Designing a minibinder for a Nonomuraea DUF5655 protein

This site mixes acidic side chains with hydrophobic patches and exposed loop backbone. A binder has to cover the nonpolar surface without burying charges or hydrogen-bonding groups that lack partners. The target is a DUF5655 domain-containing protein from Nonomuraea, and the binder is a helical protein of 87 residues. Every structure and binding effect described here is computed, not measured.

Target sequence: MTDLLTDAPELTPADLIRDAIELMRTTWRVRGDFVIGRLTTSYGFCPMGAISAIAGDVFVSGRPTVRVPLVRHTAAWLVSFHRLPRCREEREKNRSIPRLAYMRVAEWTDTFTEAQDDDLYAALEAAATAWQPSTTKVGATANRKRKS

Starting binder: MKKSEELQKELEKADALTFMIGLQMQVVLDGKRDLKTLAKMIERRSKKRAKEIMKLIEETFEKGEAEEFIKYAEKKYEELAKELLKQ

Modelled complex:
Amino acid sequence: MTDLLTDAPELTPADLIRDAIELMRTTWRVRGDFVIGRLTTSYGFCPMGAISAIAGDVFVSGRPTVRVPLVRHTAAWLVSFHRLPRCREEREKNRSIPRLAYMRVAEWTDTFTEAQDDDLYAALEAAATAWQPSTTKVGATANRKRKS
Amino acid sequence: MKKSEELQKELEKADALTFMIGLQMQVVLDGKRDLKTLAKMIERRSKKRAKEIMKLIEETFEKGEAEEFIKYAEKKYEELAKELLKQ
Repeated sequence: MTDLLTDAPELTPADLIRDAIELMRTTWRVRGDFVIGRLTTSYGFCPMGAISAIAGDVFVSGRPTVRVPLVRHTAAWLVSFHRLPRCREEREKNRSIPRLAYMRVAEWTDTFTEAQDDDLYAALEAAATAWQPSTTKVGATANRKRKS
Repeated sequence: MKKSEELQKELEKADALTFMIGLQMQVVLDGKRDLKTLAKMIERRSKKRAKEIMKLIEETFEKGEAEEFIKYAEKKYEELAKELLKQ
């Protein structure tokens, strides 16, 4: 039994955002892609790519699978805090698609130029600082009791 | 056992960090950053294991085995990506 690197279920969207900022500062922040490069040359990440990489998501064809719940929750928080508009696919389908929150974030962060990296990191940090554990609208105790 | 292999075994059940660690080790090999940022990232995932993992990373560099671990990390990532493409 090994719980070596996954023994921190207390990781939060704020932690993930802050770690993602640090990853981009130690590599490169890129636009138009989630990740560019190889381990033997150079790597760059957009913010959602960095979030996904440090959370252990897997990239397929340069796109994170977004199968890690914390990644989905972090994207949803960023969408909520910055009130991010629908992404291209949501506009084409004329509806909101919750699993595409990460695409809303990616399109938003791609609007920042390289000269605006510090502004982008400040916006991400603001969301991290503002994050609070939430209670459900009907109460956390009721939900735990009804574990349906 | 080589230090790179000890590091691989330590991370075997925590694929989540293997790619990031390989990436940060390459950034260090390139002379662009030091290991302090990586240590902070690992600490946020597990305070209990951060010290041991960082010790293994440092020893892997000292033995000249960082490139072996980075190659393993890239191969591991490619294998995981291929598995997901099958479904």

Each design mutates the parent, meaning the best design so far, and is compared with it. Residues belong to the binder unless marked as the target's.

Design 1. Loop residue R33 rests on target T26, and L84 in helix 5 lies against target V58 and V60. What do R33M and L84Y do? Prediction: binding is essentially unchanged, and the parent stays. Y84 reaches target V60, T65 and R67, but M33 finds no steady partner and L80 leaves target V58. Gains and losses may cancel.

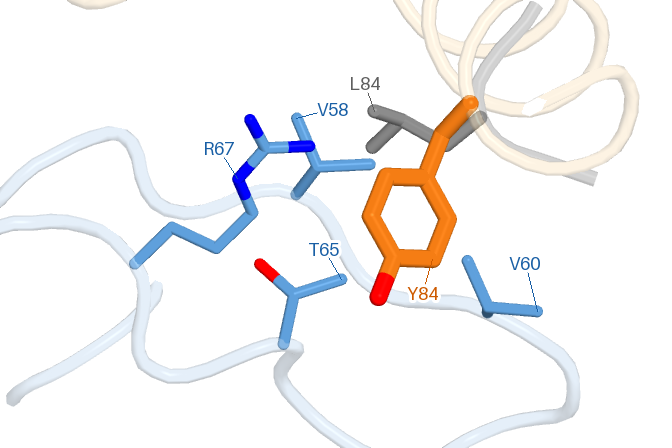
L84Y near target V58, V60, T65 and R67, with the old side chain gray, the new one orange and target residues blue. These views use one predicted model apiece and draw its polar contacts as dashes; the discussion ignores those that don't recur across predictions.

Design 2. In helix 5, L80 contacts target V58, while A81 only grazes target V58, F59 and V60. How do L80R and A81K fare? Prediction: the pair is expected to enhance affinity, and this becomes the parent. R80 hydrogen-bonds to the backbone of target G56, and K81 lies on target V58. Long basic side chains may suit this loop because they offer both a hydrocarbon stem and a polar tip.

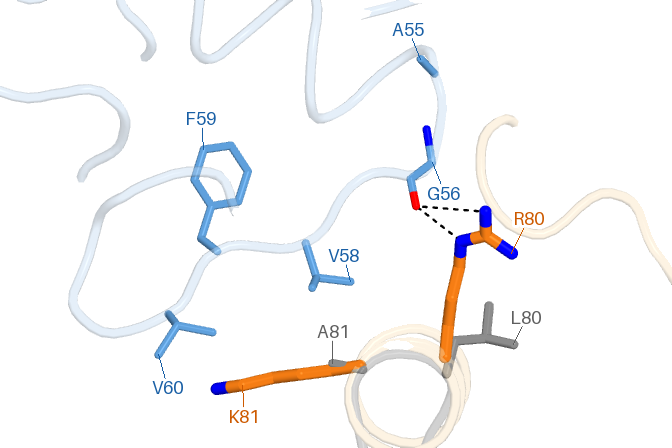
L80R and A81K near target G56, V58 and V60, with the old binder laid onto the new pose.

Design 3. Q24 in helix 2 brushes target L23 and T26, and R33 rests on target T26. What follows from Q24Y and R33I? Prediction: the design is predicted to bind worse and is set aside. Y24 meets target L23 and I33 keeps target T26, while Q26 loses target T41. These contacts do not clearly explain the decline.

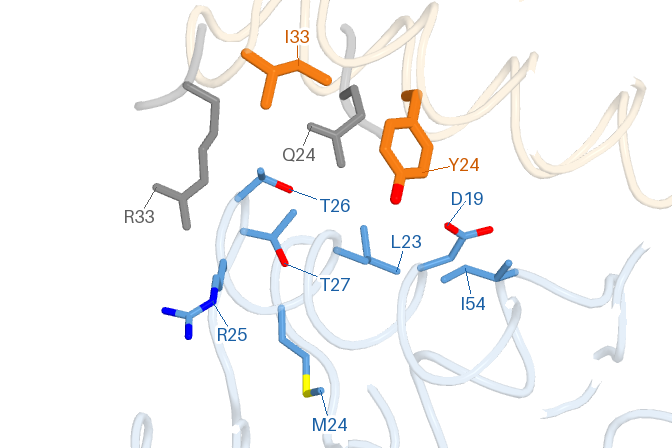
Q24Y and R33I near target L23, T26 and I54.

Design 4. D15 in helix 2 has no steady partner, and L84 touches target V58 and R67, bonding to the latter through backbone. What about D15S with L84Y? Prediction: these are predicted to stabilize the complex, and both are kept. S15 hydrogen-bonds to target D3, and Y84 spans target V58, V60, T65 and R67. Removing a negative charge near an aspartate may help, as may the broader ring, though L84Y brought no net gain in design 1.

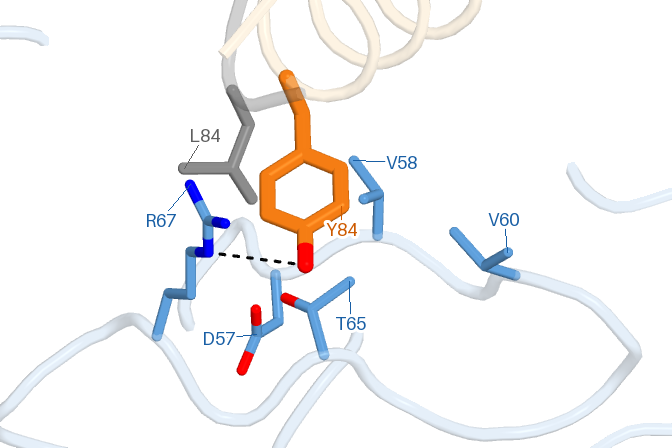
L84Y near target V58, V60, T65 and R67.

Design 5. Loop residue A14 sits on target L5, and A16 in helix 2 skims target D3 and I54 through G56. What is the effect of A14E and A16R? Prediction: predicted binding is improved, giving a new parent. R16 lies against target D3 and G56, with a backbone hydrogen bond to that aspartate. E14 lands near the like charge of target D7, so arginine is the more plausible contributor, though neither mutation is tested alone.

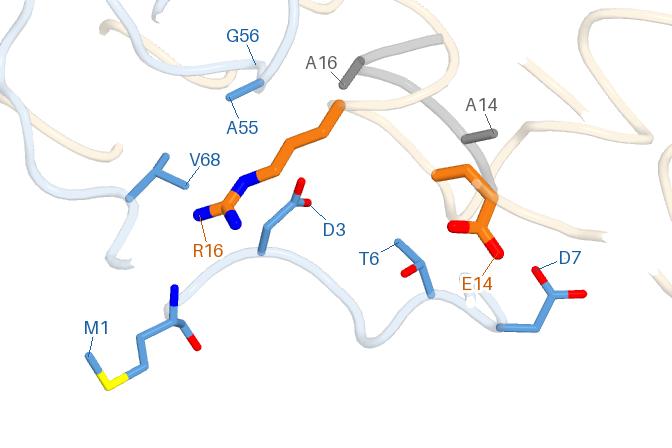
A14E and A16R near target D3, D7, G56 and V68.

Design 6. E14 now sits near target D7, and R16 engages target D3 and G56. How do E14S and R16H compare? Prediction: the design is much less likely to bind, by the model, and is dropped. S14 hydrogen-bonds to target D7, but H16 contacts only target L4. Losing arginine's reach and charge may outweigh relief of the repulsion.

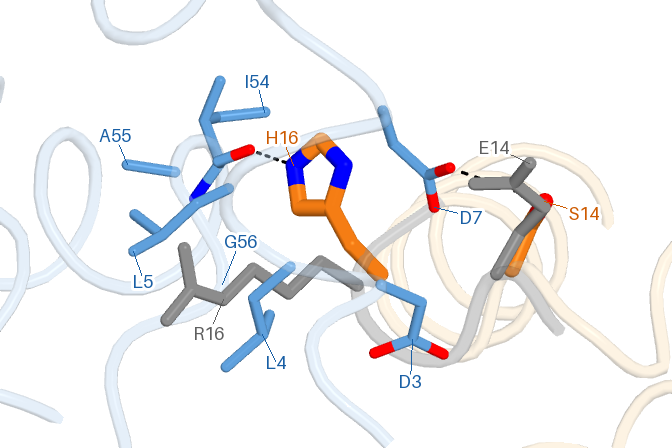
E14S and R16H near target D3, L4, D7 and G56.

Design 7. Loop residue K13, K47 in helix 4 and A73 in helix 5 lightly touch target L4, P9 and L39, respectively. What happens with K13F, K47L and A73F? Prediction: they are expected to reduce affinity sharply, and the parent stands. The model finds no reliable placement for the binder, so the cause is unclear. Added bulk or the loss of two positive charges could be responsible.

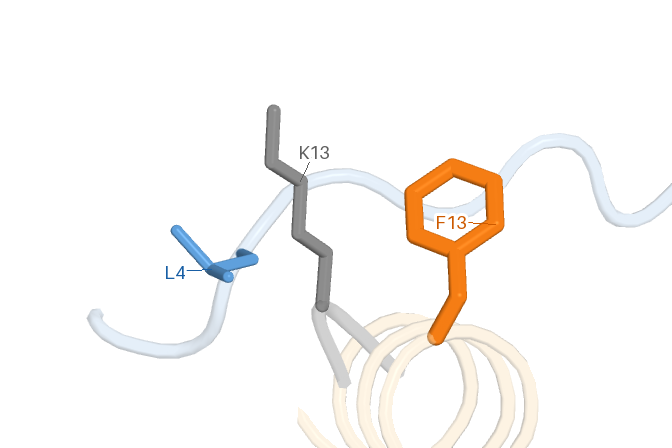
K13F near target L4, with the variant laid onto the parent's pose.

Design 8. Q24 grazes target L23 and I54. R33 forms a salt bridge with target E22 and a hydrogen bond with target T26, and loop residue S46 hydrogen-bonds to target D7. What do Q24V, R33M and S46V do? Prediction: the design is predicted to bind better, and all three carry forward. M33 rests on target T26, while the valines make only glancing contact. Elsewhere, R16 gains target V68, M20 gains target I54, and L23 gains target A53. Closer seating of helix 2 may repay the lost polar bonds.

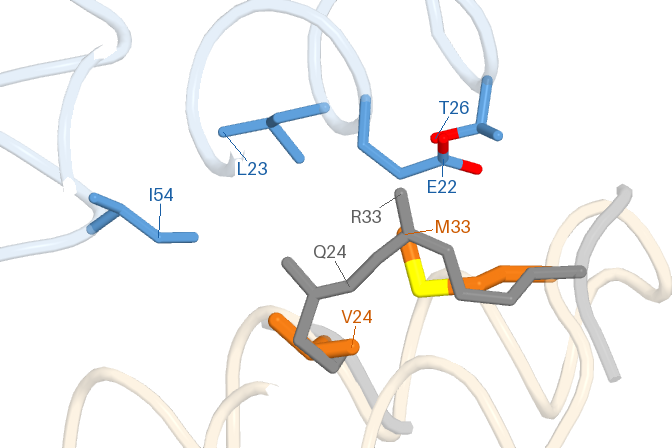
Q24V and R33M near target E22, L23, T26 and I54.

Design 9. E14 touches target L4, and M20 in helix 2 touches target I54. Y77 in helix 5 covers target L39 and V58 and hydrogen-bonds to the backbone of target F59. What comes of E14S, M20L and Y77L? Prediction: predicted binding is greatly reduced, and none is kept. S14 merely brushes target L5, and neither leucine holds a steady contact. Leucine probably lacks the reach needed, and it cannot replace tyrosine's hydroxyl.

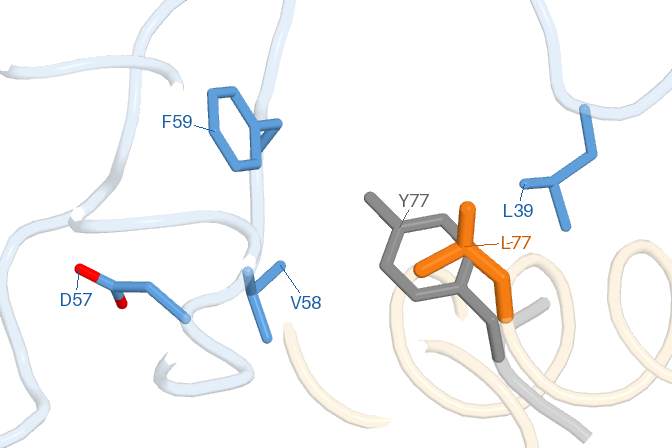
Y77L near target L39, V58 and F59.

Design 10. R16 lies on target G56 and V68, and M41 in helix 3 lies across target D19 and E22. How do R16A and M41I fare? Prediction: they are predicted to destabilize the complex severely, so the parent remains. A16 touches target L4 and G56 but misses target V68, and I41 only skims target I54. Both replacements may be too short to span their gaps.

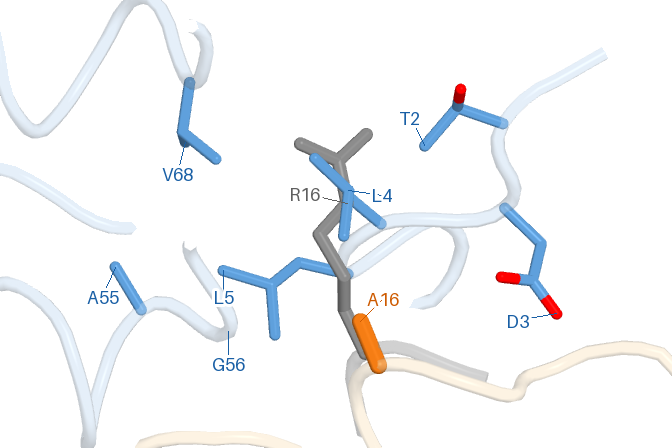
R16A near target L4, G56 and V68.

Design 11. L17 in helix 2 has no steady target contact, while E74 and L85 in helix 5 touch target T40 and V60, respectively. What about L17V, E74R and L85I? Prediction: binding is far less likely, by the model, and the design is discarded. No dependable pose emerges. R74 might be repelled by target R38, or the beta-branched replacements might weaken the helices, but the effects cannot be separated.

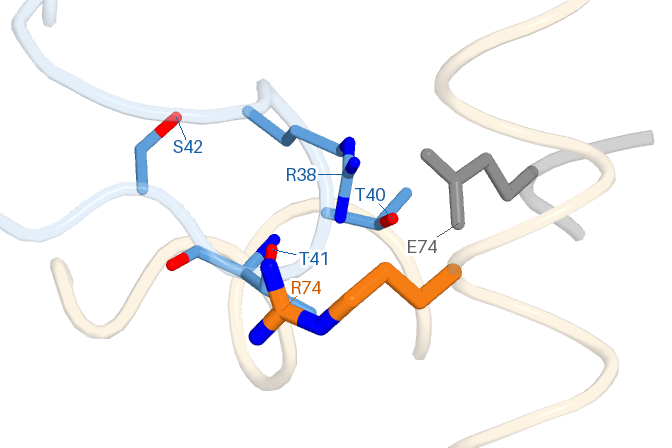
E74R near target R38 and T40, with the variant laid onto the parent's pose.

Design 12. E43 in helix 3 grazes target P9, and K47 lies against it. What follows from E43P and K47F? Prediction: a large loss of affinity is expected, and the parent is retained. The binder's position becomes uncertain. Proline lacks a backbone NH and could disrupt helix 3, which carries R44 and R45 toward target D19.

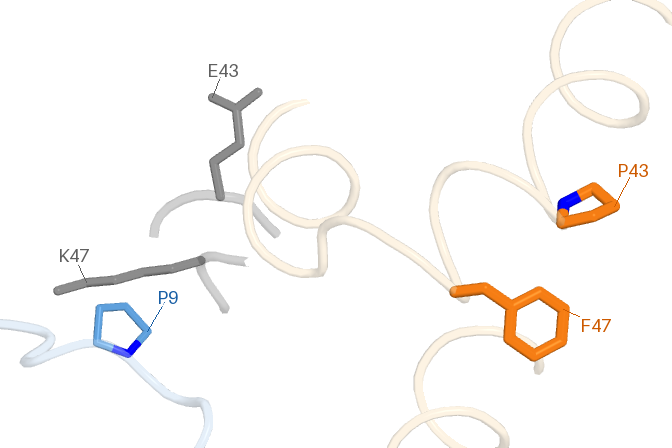
E43P and K47F near target P9, with the variant laid onto the parent's pose.

Design 13. K13 brushes target L4, and R49 in helix 4 forms a salt bridge with target D7. What is the effect of K13Q and R49Y? Prediction: the design is predicted to bind much worse and goes no further. The model cannot place it with confidence. Removing two positive charges beside the target's acidic N-terminal segment is a plausible cause.

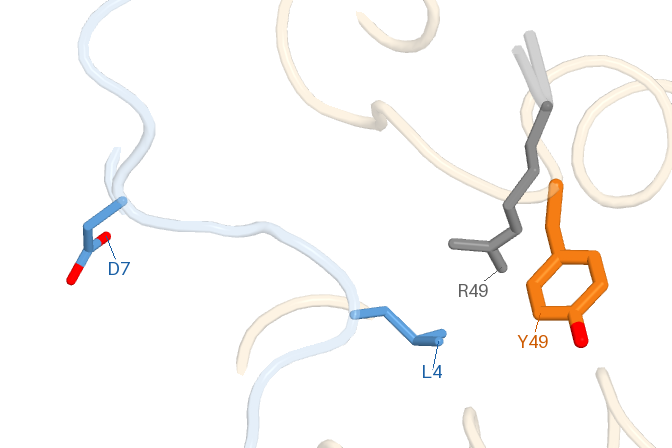
R49Y near target L4 and D7.

Design 14. E14 touches target L4, and M41 spans target D19 and E22. How do the conservative mutations E14D and M41I compare? Prediction: predicted binding is steeply reduced, leaving the parent in place. D14 only grazes target L5, and I41 keeps target D19 alone. R45 also loses its salt bridge to target D19, suggesting that small changes in shape can disturb neighboring charge pairs.

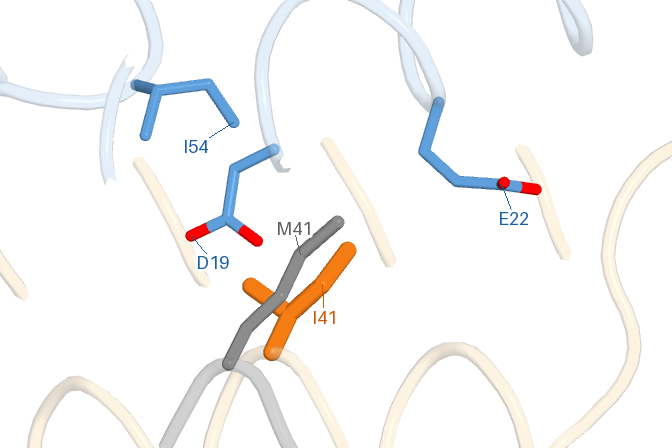
M41I near target D19, E22 and I54.

Design 15. In helix 3, T37 touches target E22. R45 lies on target L11, pairs with target D19 and hydrogen-bonds to the backbone of target I54. What do T37W and R45H do? Prediction: they are predicted to destabilize the complex greatly and are not adopted. W37 still meets target E22, but H45 retains only target L11. Shorter and mostly neutral, histidine probably cannot supply arginine's polar bonds.

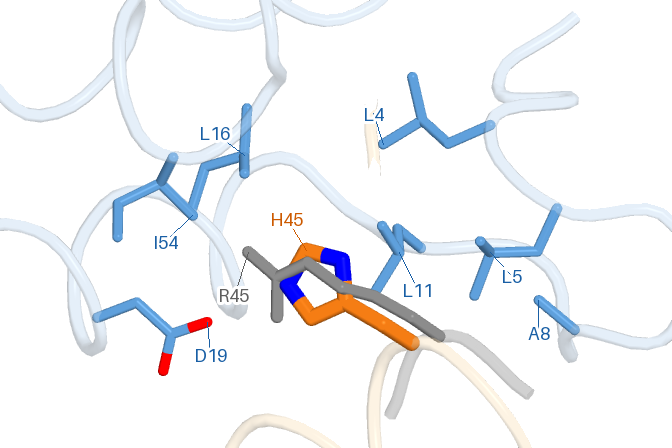
R45H near target L11, D19 and I54.

Design 16. R49 pairs with target D7, and Y77 engages target L39, V58 and the backbone of target F59. What comes of R49Q and Y77L? Prediction: the pair is expected to reduce affinity heavily, and the parent is kept. Q49 has no steady partner, L77 just grazes target L39, and the binder shifts. Losing polar anchors on two helices may let it slide, loosening the contacts of R16, F19 and L23 as well.

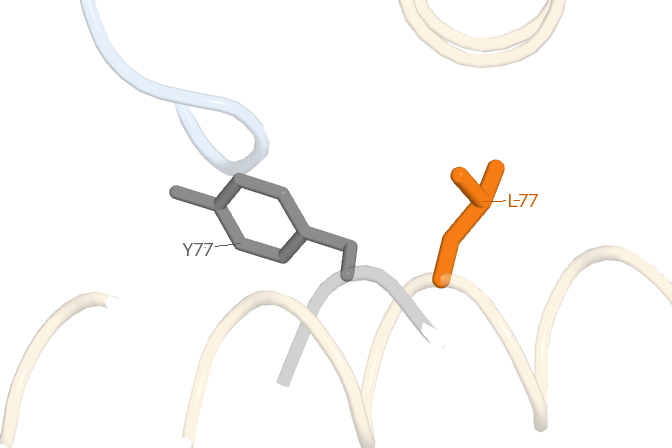
Y77L, with the old binder laid onto the new pose and no target residue close enough to draw.

The best overall is design 8, which is predicted to bind far better than the starting binder and has a confidently modelled interface. It carries A14E, D15S, A16R, Q24V, R33M, S46V, L80R, A81K and L84Y.

Final binder: MKKSEELQKELEKESRLTFMIGLVMQVVLDGKMDLKTLAKMIERRVKKRAKEIMKLIEETFEKGEAEEFIKYAEKKYEERKKEYLKQ

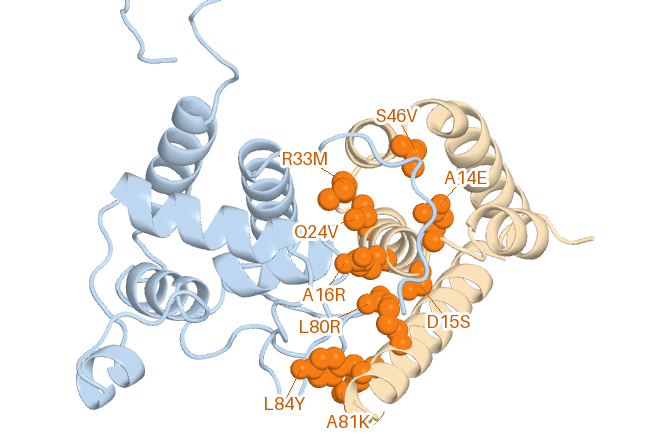
The final complex, with the target pale blue, the binder pale orange and side chains that differ from the start shown as orange spheres.

The predictions favor long basic side chains facing the target's acids and exposed backbone: R44 and R45 at target D19, R49 at target D7, and R16 and R80 near target G56. They also favor nonpolar packing, with F19, M20 and L23 over target L39, F45, A53 and I54, and a flexible M41 across target D19 and E22. Along the target loop from V58 to R67, the preferred arrangement has tyrosines at 77 and 84, with K81 and L85 covering the valines.

The predictions disfavor shortening residues 14, 16, 41 or 77, removing the arginine at 45 or 49, putting proline in helix 3, and trading lysines at 13 and 47 for hydrophobic residues. Because every design changes several residues together, these preferences are inferences from combinations, and the share of any one mutation remains uncertain.